How side chains shape a modelled binder for a bacterial IPExxxVDY family protein

The target is an IPExxxVDY family protein from a Cytophagales bacterium, and the sequence shown may be only one domain of it. The binder is a minibinder, a small designed protein of 94 residues. Every structure and every binding effect described here is computed from models, not measured, so each is best read as a prediction.

Target sequence: MQYRSFTSMVKRSKLQIDYEYDFRVVGLIAAIKEYKLAWALNKQLHWRFIKEADHVLDFKADQRLVISHFAYLREHTGFRLLKNRAVEHTGQSRPFLIPERKNYDYWLLVYGDPLPSEFTALLEDLNHINWIQYCKEEPLEDLRSKDNLII

Starting binder sequence: SSELYLFVYIDLDDEDIDEEELEELEKARKKAEEFVEERAGENPDTLVLKLFDLLEDIEEESDVKVKASVSEDEDGDIYFEVELKPDKRKKKKR

The two are predicted to dock like this:
Amino acid sequence: MQYRSFTSMVKRSKLQIDYEYDFRVVGLIAAIKEYKLAWALNKQLHWRFIKEADHVLDFKADQRLVISHFAYLREHTGFRLLKNRAVEHTGQSRPFLIPERKNYDYWLLVYGDPLPSEFTALLEDLNHINWIQYCKEEPLEDLRSKDNLII
Amino acid sequence: SSELYLFVYIDLDDEDIDEEELEELEKARKKAEEFVEERAGENPDTLVLKLFDLLEDIEEESDVKVKASVSEDEDGDIYFEVELKPDKRKKKKR
């Protein structure tokens, strides 16, 4: 499956310093399979989420997390959908992408520095999706594990 | 008019897969392919939802893990892609 074009070309200016956190993040409570959520977002918001390679995190002590990952990226904007509970990991329990917020099922990363009104509209749109029970922006400064969201 | 295209493949690269596991994966693949063939002509969006239900049943009834991606092009055609692999967690629980 092709990327959503322009991935390597989205860096329009080398003068624009790419800090680690060039996104905002929304937590979603949605007790459904990730591919159903991605499809619902695509149909209701006219997005084009495509399954991407899993997000793999390697930690010390040979601990590894494999996180389901969808993306809909454009030149300067876009979204990533990450499942909070790992689909694969080393060990007996299923660890979380953001362990301090185990109540969320998914993280929606929002790129492109949206205007406040655009972000408010996004939250409203998410709230109207039947399978999403709850959504809330989590300030990155409140997340100890925020580095796990960097792809 | 729009169409639904189903693509099912089995991921062998990162797994030690025995004959029984492979048979189970091939059974799941055939079940999905036959499911779509039997419903040729149905509304594609409705078929997507039925496929979701089928995939969940497959995961619940067998030692198979399902990854899926569903996309729609400019012409309204739906590409339903499914990757099947052994669910080693279920076998470990036994």

The site on the target combines greasy and charged surface. Its helices present Tyr35, Lys36, Trp39 and Lys43, with Lys33 in a loop beside them. Nearby lie Lys51 and Asp54, also in loops, and a strand carrying Val87 and Glu88. The binder meets this surface with its second helix and its second and third strands. In the starting model, binder Val48, Phe52, Val70 and Ile78 rest against target Trp39, while the acidic binder residues Asp45, Glu56, Glu59 and Glu72 pair with target lysines. The starting design is the first baseline; each variant is compared with the best design so far.

The variant I78D changes binder Ile78, on the third strand, to aspartate. In the baseline, Ile78 lies against target Trp39. Evaluate the effect of I78D on the affinity of the binder for the target.

Prediction: affinity decreases, by a large margin. Asp78 loses the contact with Trp39 and only grazes target Lys43. The likely reason is that a charged side chain is a poor substitute for a greasy one beside an aromatic ring. The baseline stays as it was.

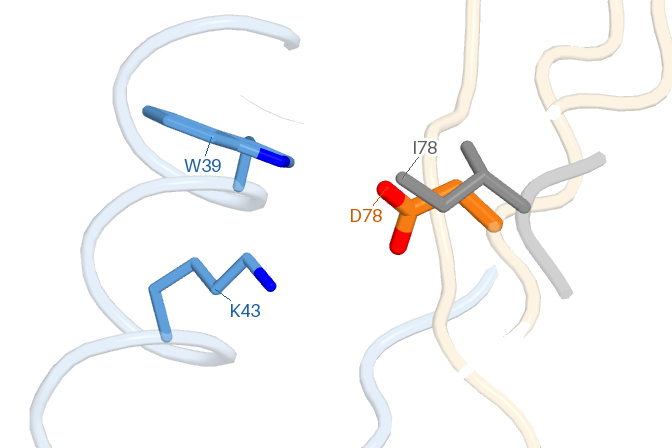
Close-up of I78D, with the old side chain in gray, the new one in orange, and target Trp39 and Lys43 in blue. These views use one predicted model apiece and draw its polar contacts as dashes; the discussion ignores those that don't recur across predictions.

The next variant is S71L. Binder Ser71 sits on the second strand, where its small polar side chain makes only a slight contact with target Trp39. Leucine is larger and hydrophobic. Estimate whether S71L improves, impairs, or maintains binding.

Prediction: it likely improves binding, by a clear step. Leu71 now nestles against target Arg48 and Ile50. Nearby, binder Leu49 reaches target Trp131, and binder Glu72 gains contact with Trp39 and a hydrogen bond from its backbone to Arg48. The added greasy surface probably accounts for much of the gain. This variant becomes the baseline.

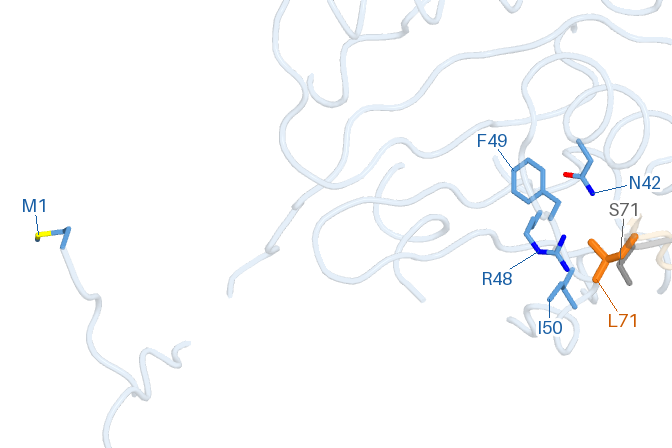
Close-up of S71L, with target Met1, Asn42, Arg48, Phe49 and Ile50.

Two acids on the binder's second helix change together in E56I/E59Q. Glu56 lies along target Lys33 and forms a salt bridge with Lys36; Glu59 forms a salt bridge with Lys33. Isoleucine and glutamine carry no charge. If E56I/E59Q went into the binder, would the complex with the target be more or less stable?

Prediction: less stable, by a large margin. The model no longer settles on a trustworthy placement for the variant, so its new contacts cannot be read. Losing two negative charges opposite lysines is a plausible cause, though the pair does not show which loss matters more. The baseline is unchanged.

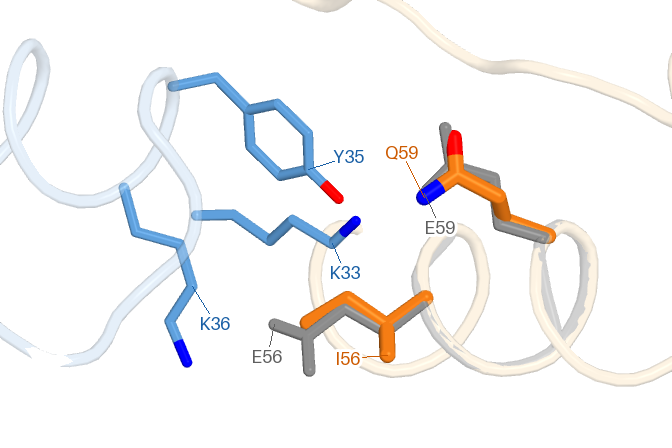
Close-up of E56I/E59Q, the variant laid onto the earlier design's pose, with target Lys33, Tyr35 and Lys36.

The variant E72K reverses a charge on the binder's second strand. Glu72 touches target Trp39, forms a salt bridge with Lys43, and makes a hydrogen bond to Arg48 through its backbone. Would you please tell me where the E72K variant stands relative to the baseline in terms of binding the target?

Prediction: level with the baseline. Lys72 gives up the salt bridge and the contact with Trp39, but the backbone hydrogen bond to Arg48 survives. That surviving bond may help, yet the contacts do not fully explain why the reversed charge costs so little. The mutation is not carried forward.

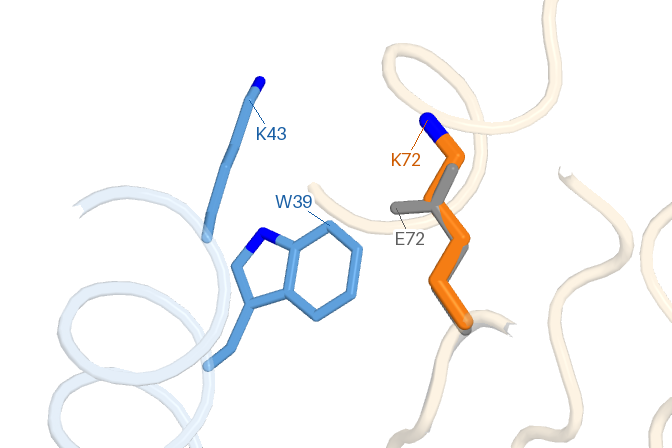
Close-up of E72K, with target Trp39 and Lys43.

E56Q/R89M pairs a helix mutation with one in the binder's C-terminal loop. Glu56 lies along target Lys33 and forms a salt bridge with Lys36. The side chain of binder Arg89 makes a hydrogen bond to the backbone of target His89. Explain how E56Q/R89M changes binding to the target.

Prediction: it erodes binding, though not drastically. Gln56 keeps only light contact with Lys33 and Tyr35, Met89 rests against His89, and binder Leu55 loses its contact with Tyr35. Removing the charge that faces Lys36 is a likely contributor, but the two mutations cannot be separated. The baseline stands.

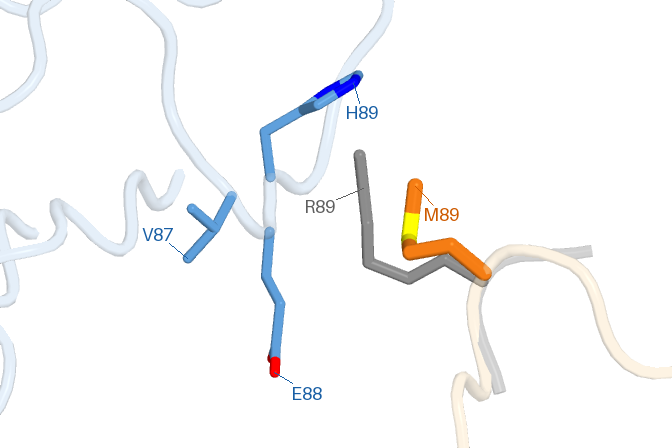
Close-up of R89M, with target Val87, Glu88 and His89.

F52I/E72Q touches both the helix and the second strand. Binder Phe52 lies against target Tyr35, Lys36 and Trp39. Glu72 contacts Trp39, pairs with Lys43, and holds Arg48 through its backbone. Evaluate the effect of F52I/E72Q on the affinity of the binder for the target.

Prediction: affinity decreases, by a moderate amount. Ile52 still reaches the same three residues, and Gln72 keeps Trp39 and a hydrogen bond to Lys43. Binder Val66 gains contact with Tyr35, while Glu56 loses its salt bridge with Lys36. Isoleucine lacks the aromatic ring of phenylalanine, which may matter here, but the pair leaves the cause open. The baseline remains.

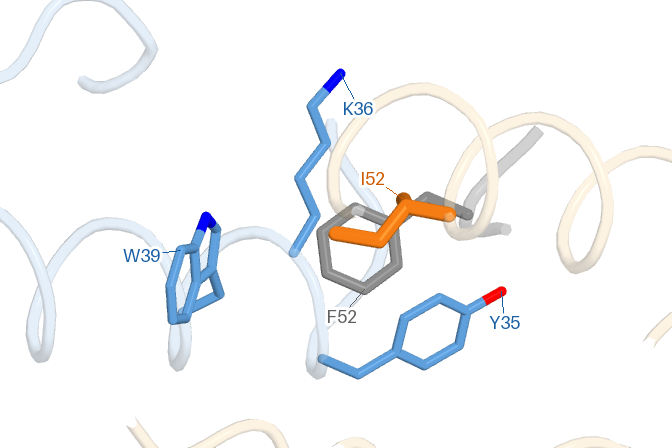
Close-up of F52I, with target Tyr35, Lys36 and Trp39.

In E59R/I78A, binder Glu59, which forms a salt bridge with target Lys33, becomes a positively charged arginine. Ile78, resting against Trp39, shrinks to alanine. Estimate whether E59R/I78A improves, impairs, or maintains binding.

Prediction: it likely impairs binding, severely. The binder shifts to a different pose, in which Arg59 finds no lasting partner on the target and Ala78 just grazes Tyr35. Positive charge near a lysine and the loss of greasy bulk are both reasonable suspects, and neither can be singled out. The baseline is kept.

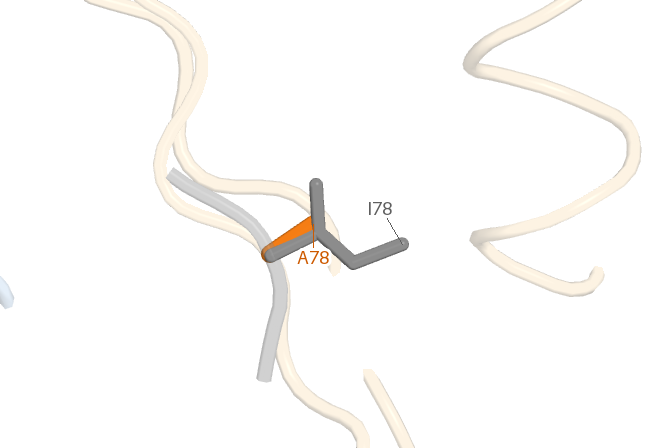
Close-up of I78A, with the old binder laid onto the new pose; no target residue is close enough to be drawn.

K67E/V70I alters two positions on the second strand. Binder Lys67 forms a salt bridge with target Asp54 but also lies along Lys51, which has the same charge. Val70 rests against Trp39. If K67E/V70I went into the binder, would the complex with the target be more or less stable?

Prediction: more stable, by a clear step. Glu67 still lies along Lys51, now with opposite charge, but it sits near Asp54, whose charge it shares. Ile70 keeps Trp39 and gains a backbone hydrogen bond to Asn42. Val66 gains contact with Tyr35, while Glu72 loses Trp39. Easing the repulsion at Lys51 may help, though the new one at Asp54 leaves the explanation uncertain. Both mutations enter the baseline.

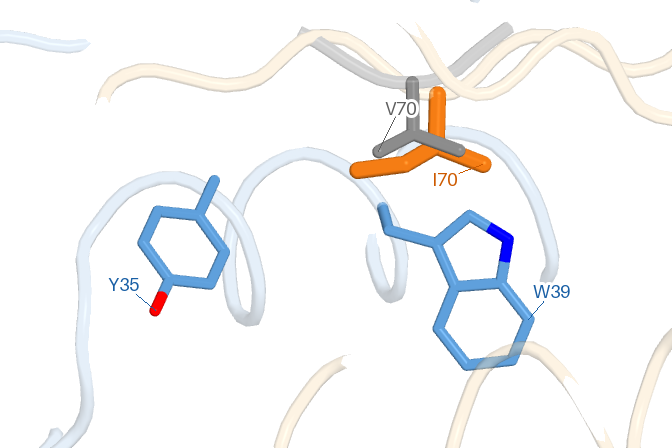
Close-up of V70I, with target Tyr35 and Trp39.

The variant F52Y adds a single hydroxyl group to binder Phe52. In the current baseline that ring lies among target Tyr35, Lys36, Trp39 and Trp131. Would you please tell me where the F52Y variant stands relative to the baseline in terms of binding the target?

Prediction: far behind the baseline. The model cannot place this variant with confidence, so there are no dependable new contacts to describe. A polar hydroxyl may be poorly accommodated in such a largely aromatic setting. Phe52 stays.

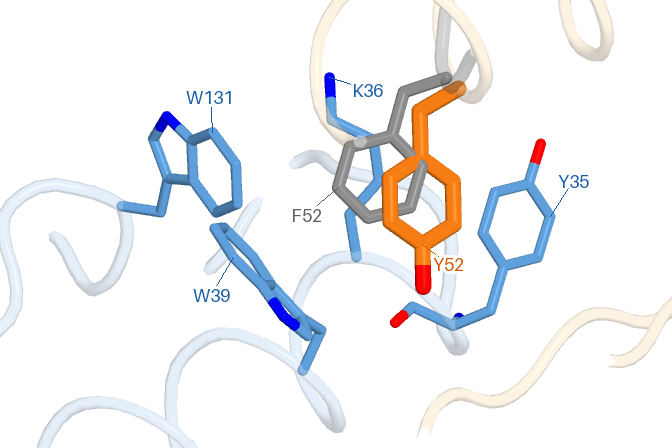
Close-up of F52Y, the variant laid onto the earlier design's pose, with target Tyr35, Lys36, Trp39 and Trp131.

K65R/S69T makes two conservative changes on the second strand. Binder Lys65 forms a salt bridge with target Glu88. The side chain of Ser69 makes a hydrogen bond to the backbone of Lys51. Explain how K65R/S69T changes binding to the target.

Prediction: it boosts binding, by a clear step. Arg65 trades Glu88 for a salt bridge with Asp54 and lies against Val87, although it also comes near the like-charged Lys51. Thr69 keeps the hydrogen bond to Lys51 and adds contact with Ile50. Elsewhere, binder Glu59 gains a hydrogen bond to Tyr35, and Arg89 touches Val87. Threonine's extra methyl group plausibly helps at Ile50, but the two mutations share the credit. Both enter the baseline.

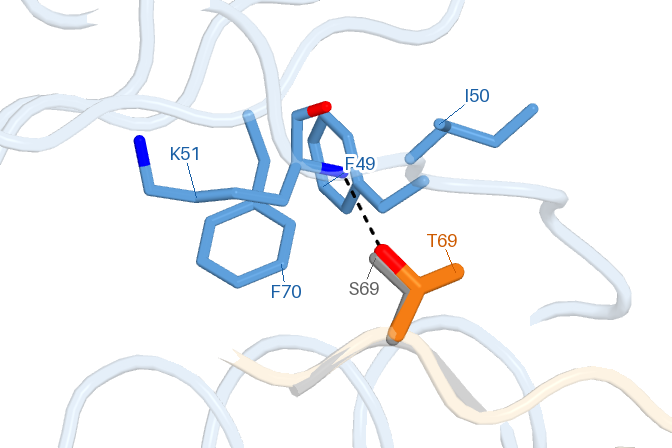
Close-up of S69T, with target Phe49, Ile50, Lys51 and Phe70.

The variant E59I removes one helix acid by itself. In the baseline, Glu59 lies along target Lys33, forms a salt bridge with it, and makes a hydrogen bond to Tyr35. Evaluate the effect of E59I on the affinity of the binder for the target.

Prediction: no discernible effect on affinity. Ile59 makes only faint contact with Lys33 and Tyr35, and neighboring Glu56 no longer lies along Lys33. On contacts alone a loss would be expected, so they do not explain the tie. The baseline keeps Glu59.

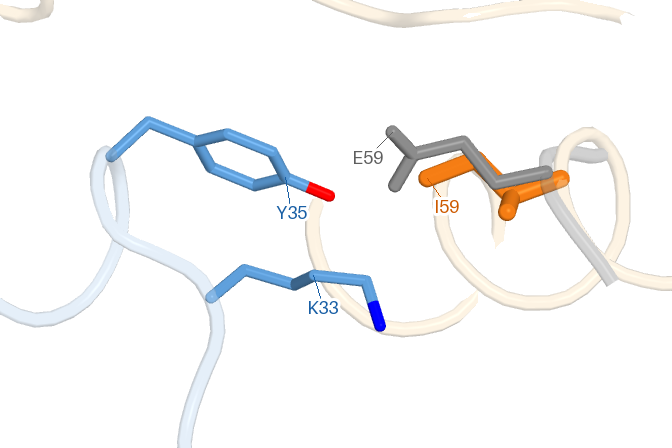
Close-up of E59I, with target Lys33 and Tyr35.

I70M/L71V changes two neighbors on the second strand. Binder Ile70 lies against target Trp39 and holds Asn42 through a backbone hydrogen bond. Leu71 nestles against Arg48 and Ile50. Estimate whether I70M/L71V improves, impairs, or maintains binding.

Prediction: it likely impairs binding, moderately. Met70 keeps Trp39 and the backbone bond, and adds Tyr35. Val71, however, makes only weak contacts with Asn42, Arg48, Phe49 and Ile50. Valine's smaller side chain is the likelier culprit, although the pair does not prove it. The baseline is retained.

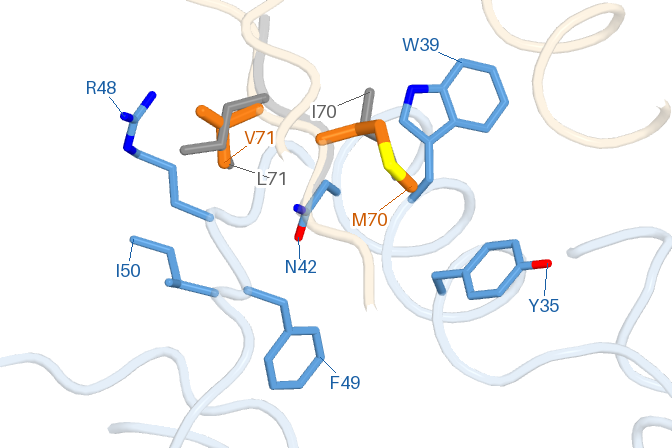
Close-up of I70M/L71V, with target Tyr35, Trp39, Asn42, Arg48, Phe49 and Ile50.

In L55W/A68S, the helix residue Leu55 becomes a bulky tryptophan, and the strand residue Ala68 becomes a polar serine. Both original side chains rest against target Tyr35. If L55W/A68S went into the binder, would the complex with the target be more or less stable?

Prediction: less stable, by a moderate amount. Trp55 and Ser68 both still touch Tyr35; the one listed loss is the contact of Glu56 with Lys33. These contacts give no clear reason for the decline. The baseline is unchanged.

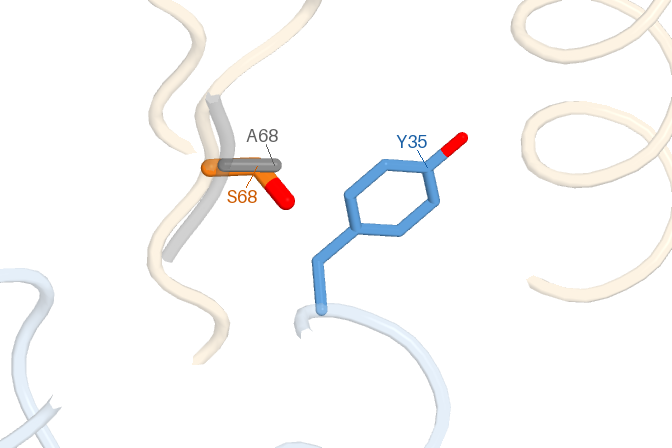
Close-up of A68S, with target Tyr35.

D45F/L71F introduces two aromatic rings. Binder Asp45, on the helix, forms a salt bridge with target Lys43, while Leu71 nestles against Arg48 and Ile50. Would you please tell me where the D45F/L71F variant stands relative to the baseline in terms of binding the target?

Prediction: far behind the baseline. Phe45 lies against Trp39 and Lys43 without the salt bridge. Phe71 holds Arg48 but loses Ile50. Leu49 also lets go of Trp131, and Glu72 loses its backbone bond to Arg48. Phenylalanine may be too large for position 71, but the lost charge at 45 could matter as much. The baseline stands.

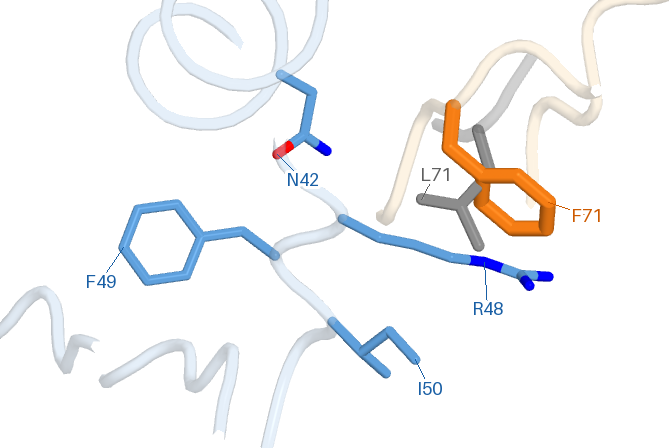
Close-up of L71F, with target Asn42, Arg48, Phe49 and Ile50.

The variant I70V trims one methylene group from binder Ile70, which lies against target Trp39 and makes a backbone hydrogen bond to Asn42. Explain how I70V changes binding to the target.

Prediction: it leaves binding as is. Val70 preserves both contacts, although Phe52 loses its touch on Trp131. The two side chains are similar enough in size and character that a tie is unsurprising. Ile70 remains in the baseline.

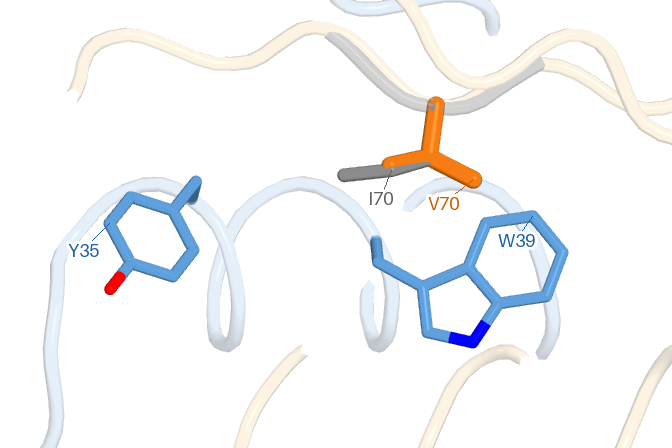
Close-up of I70V, with target Tyr35 and Trp39.

The best design overall is therefore the baseline that emerges from K65R/S69T. It carries S71L, K67E/V70I and K65R/S69T together, and it is predicted to bind far better than the starting design.

Final binder sequence: SSELYLFVYIDLDDEDIDEEELEELEKARKKAEEFVEERAGENPDTLVLKLFDLLEDIEEESDVRVEATILEDEDGDIYFEVELKPDKRKKKKR

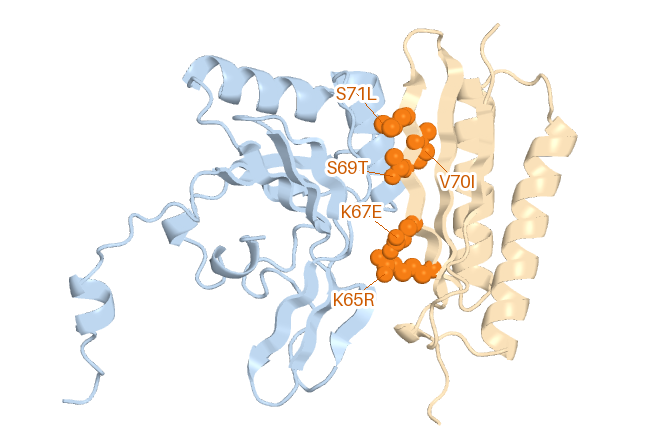
The whole final complex, with the target in pale blue, the binder in pale orange, and the side chains that differ from the start as orange spheres.

What does this target want from a binder? The predictions favor a greasy core over Tyr35 and Trp39. Position 52 calls for phenylalanine: tyrosine alone is predicted to be very costly, and isoleucine does worse in a pair. Position 78 favors isoleucine; aspartate alone fails badly, and alanine does so alongside E59R. Position 70 accepts isoleucine or valine equally. Position 71 favors leucine, clearly over serine, while valine and phenylalanine appear only in weaker pairs.

Around that core, the predictions favor acids facing the target's lysines, with varying certainty. Glu56 looks worth keeping, though it is never tested alone. Glu59 can become isoleucine without predicted loss, but replacing it together with Glu56 is harmful. Asp45 pairs with Lys43, and its one replacement fares badly alongside L71F. Position 72 tolerates glutamate or lysine, and its backbone bond to Arg48 persists with either. Along the strand edge, Arg65, Glu67 and Thr69 belong to favored combinations, so their separate contributions remain unknown.

The things to avoid are a charge at position 78, an added hydroxyl at position 52, and removal of both helix acids at once. Leu55 and Ala68 are safest left together as they are, since their joint replacement is predicted to weaken binding for reasons the contacts do not reveal.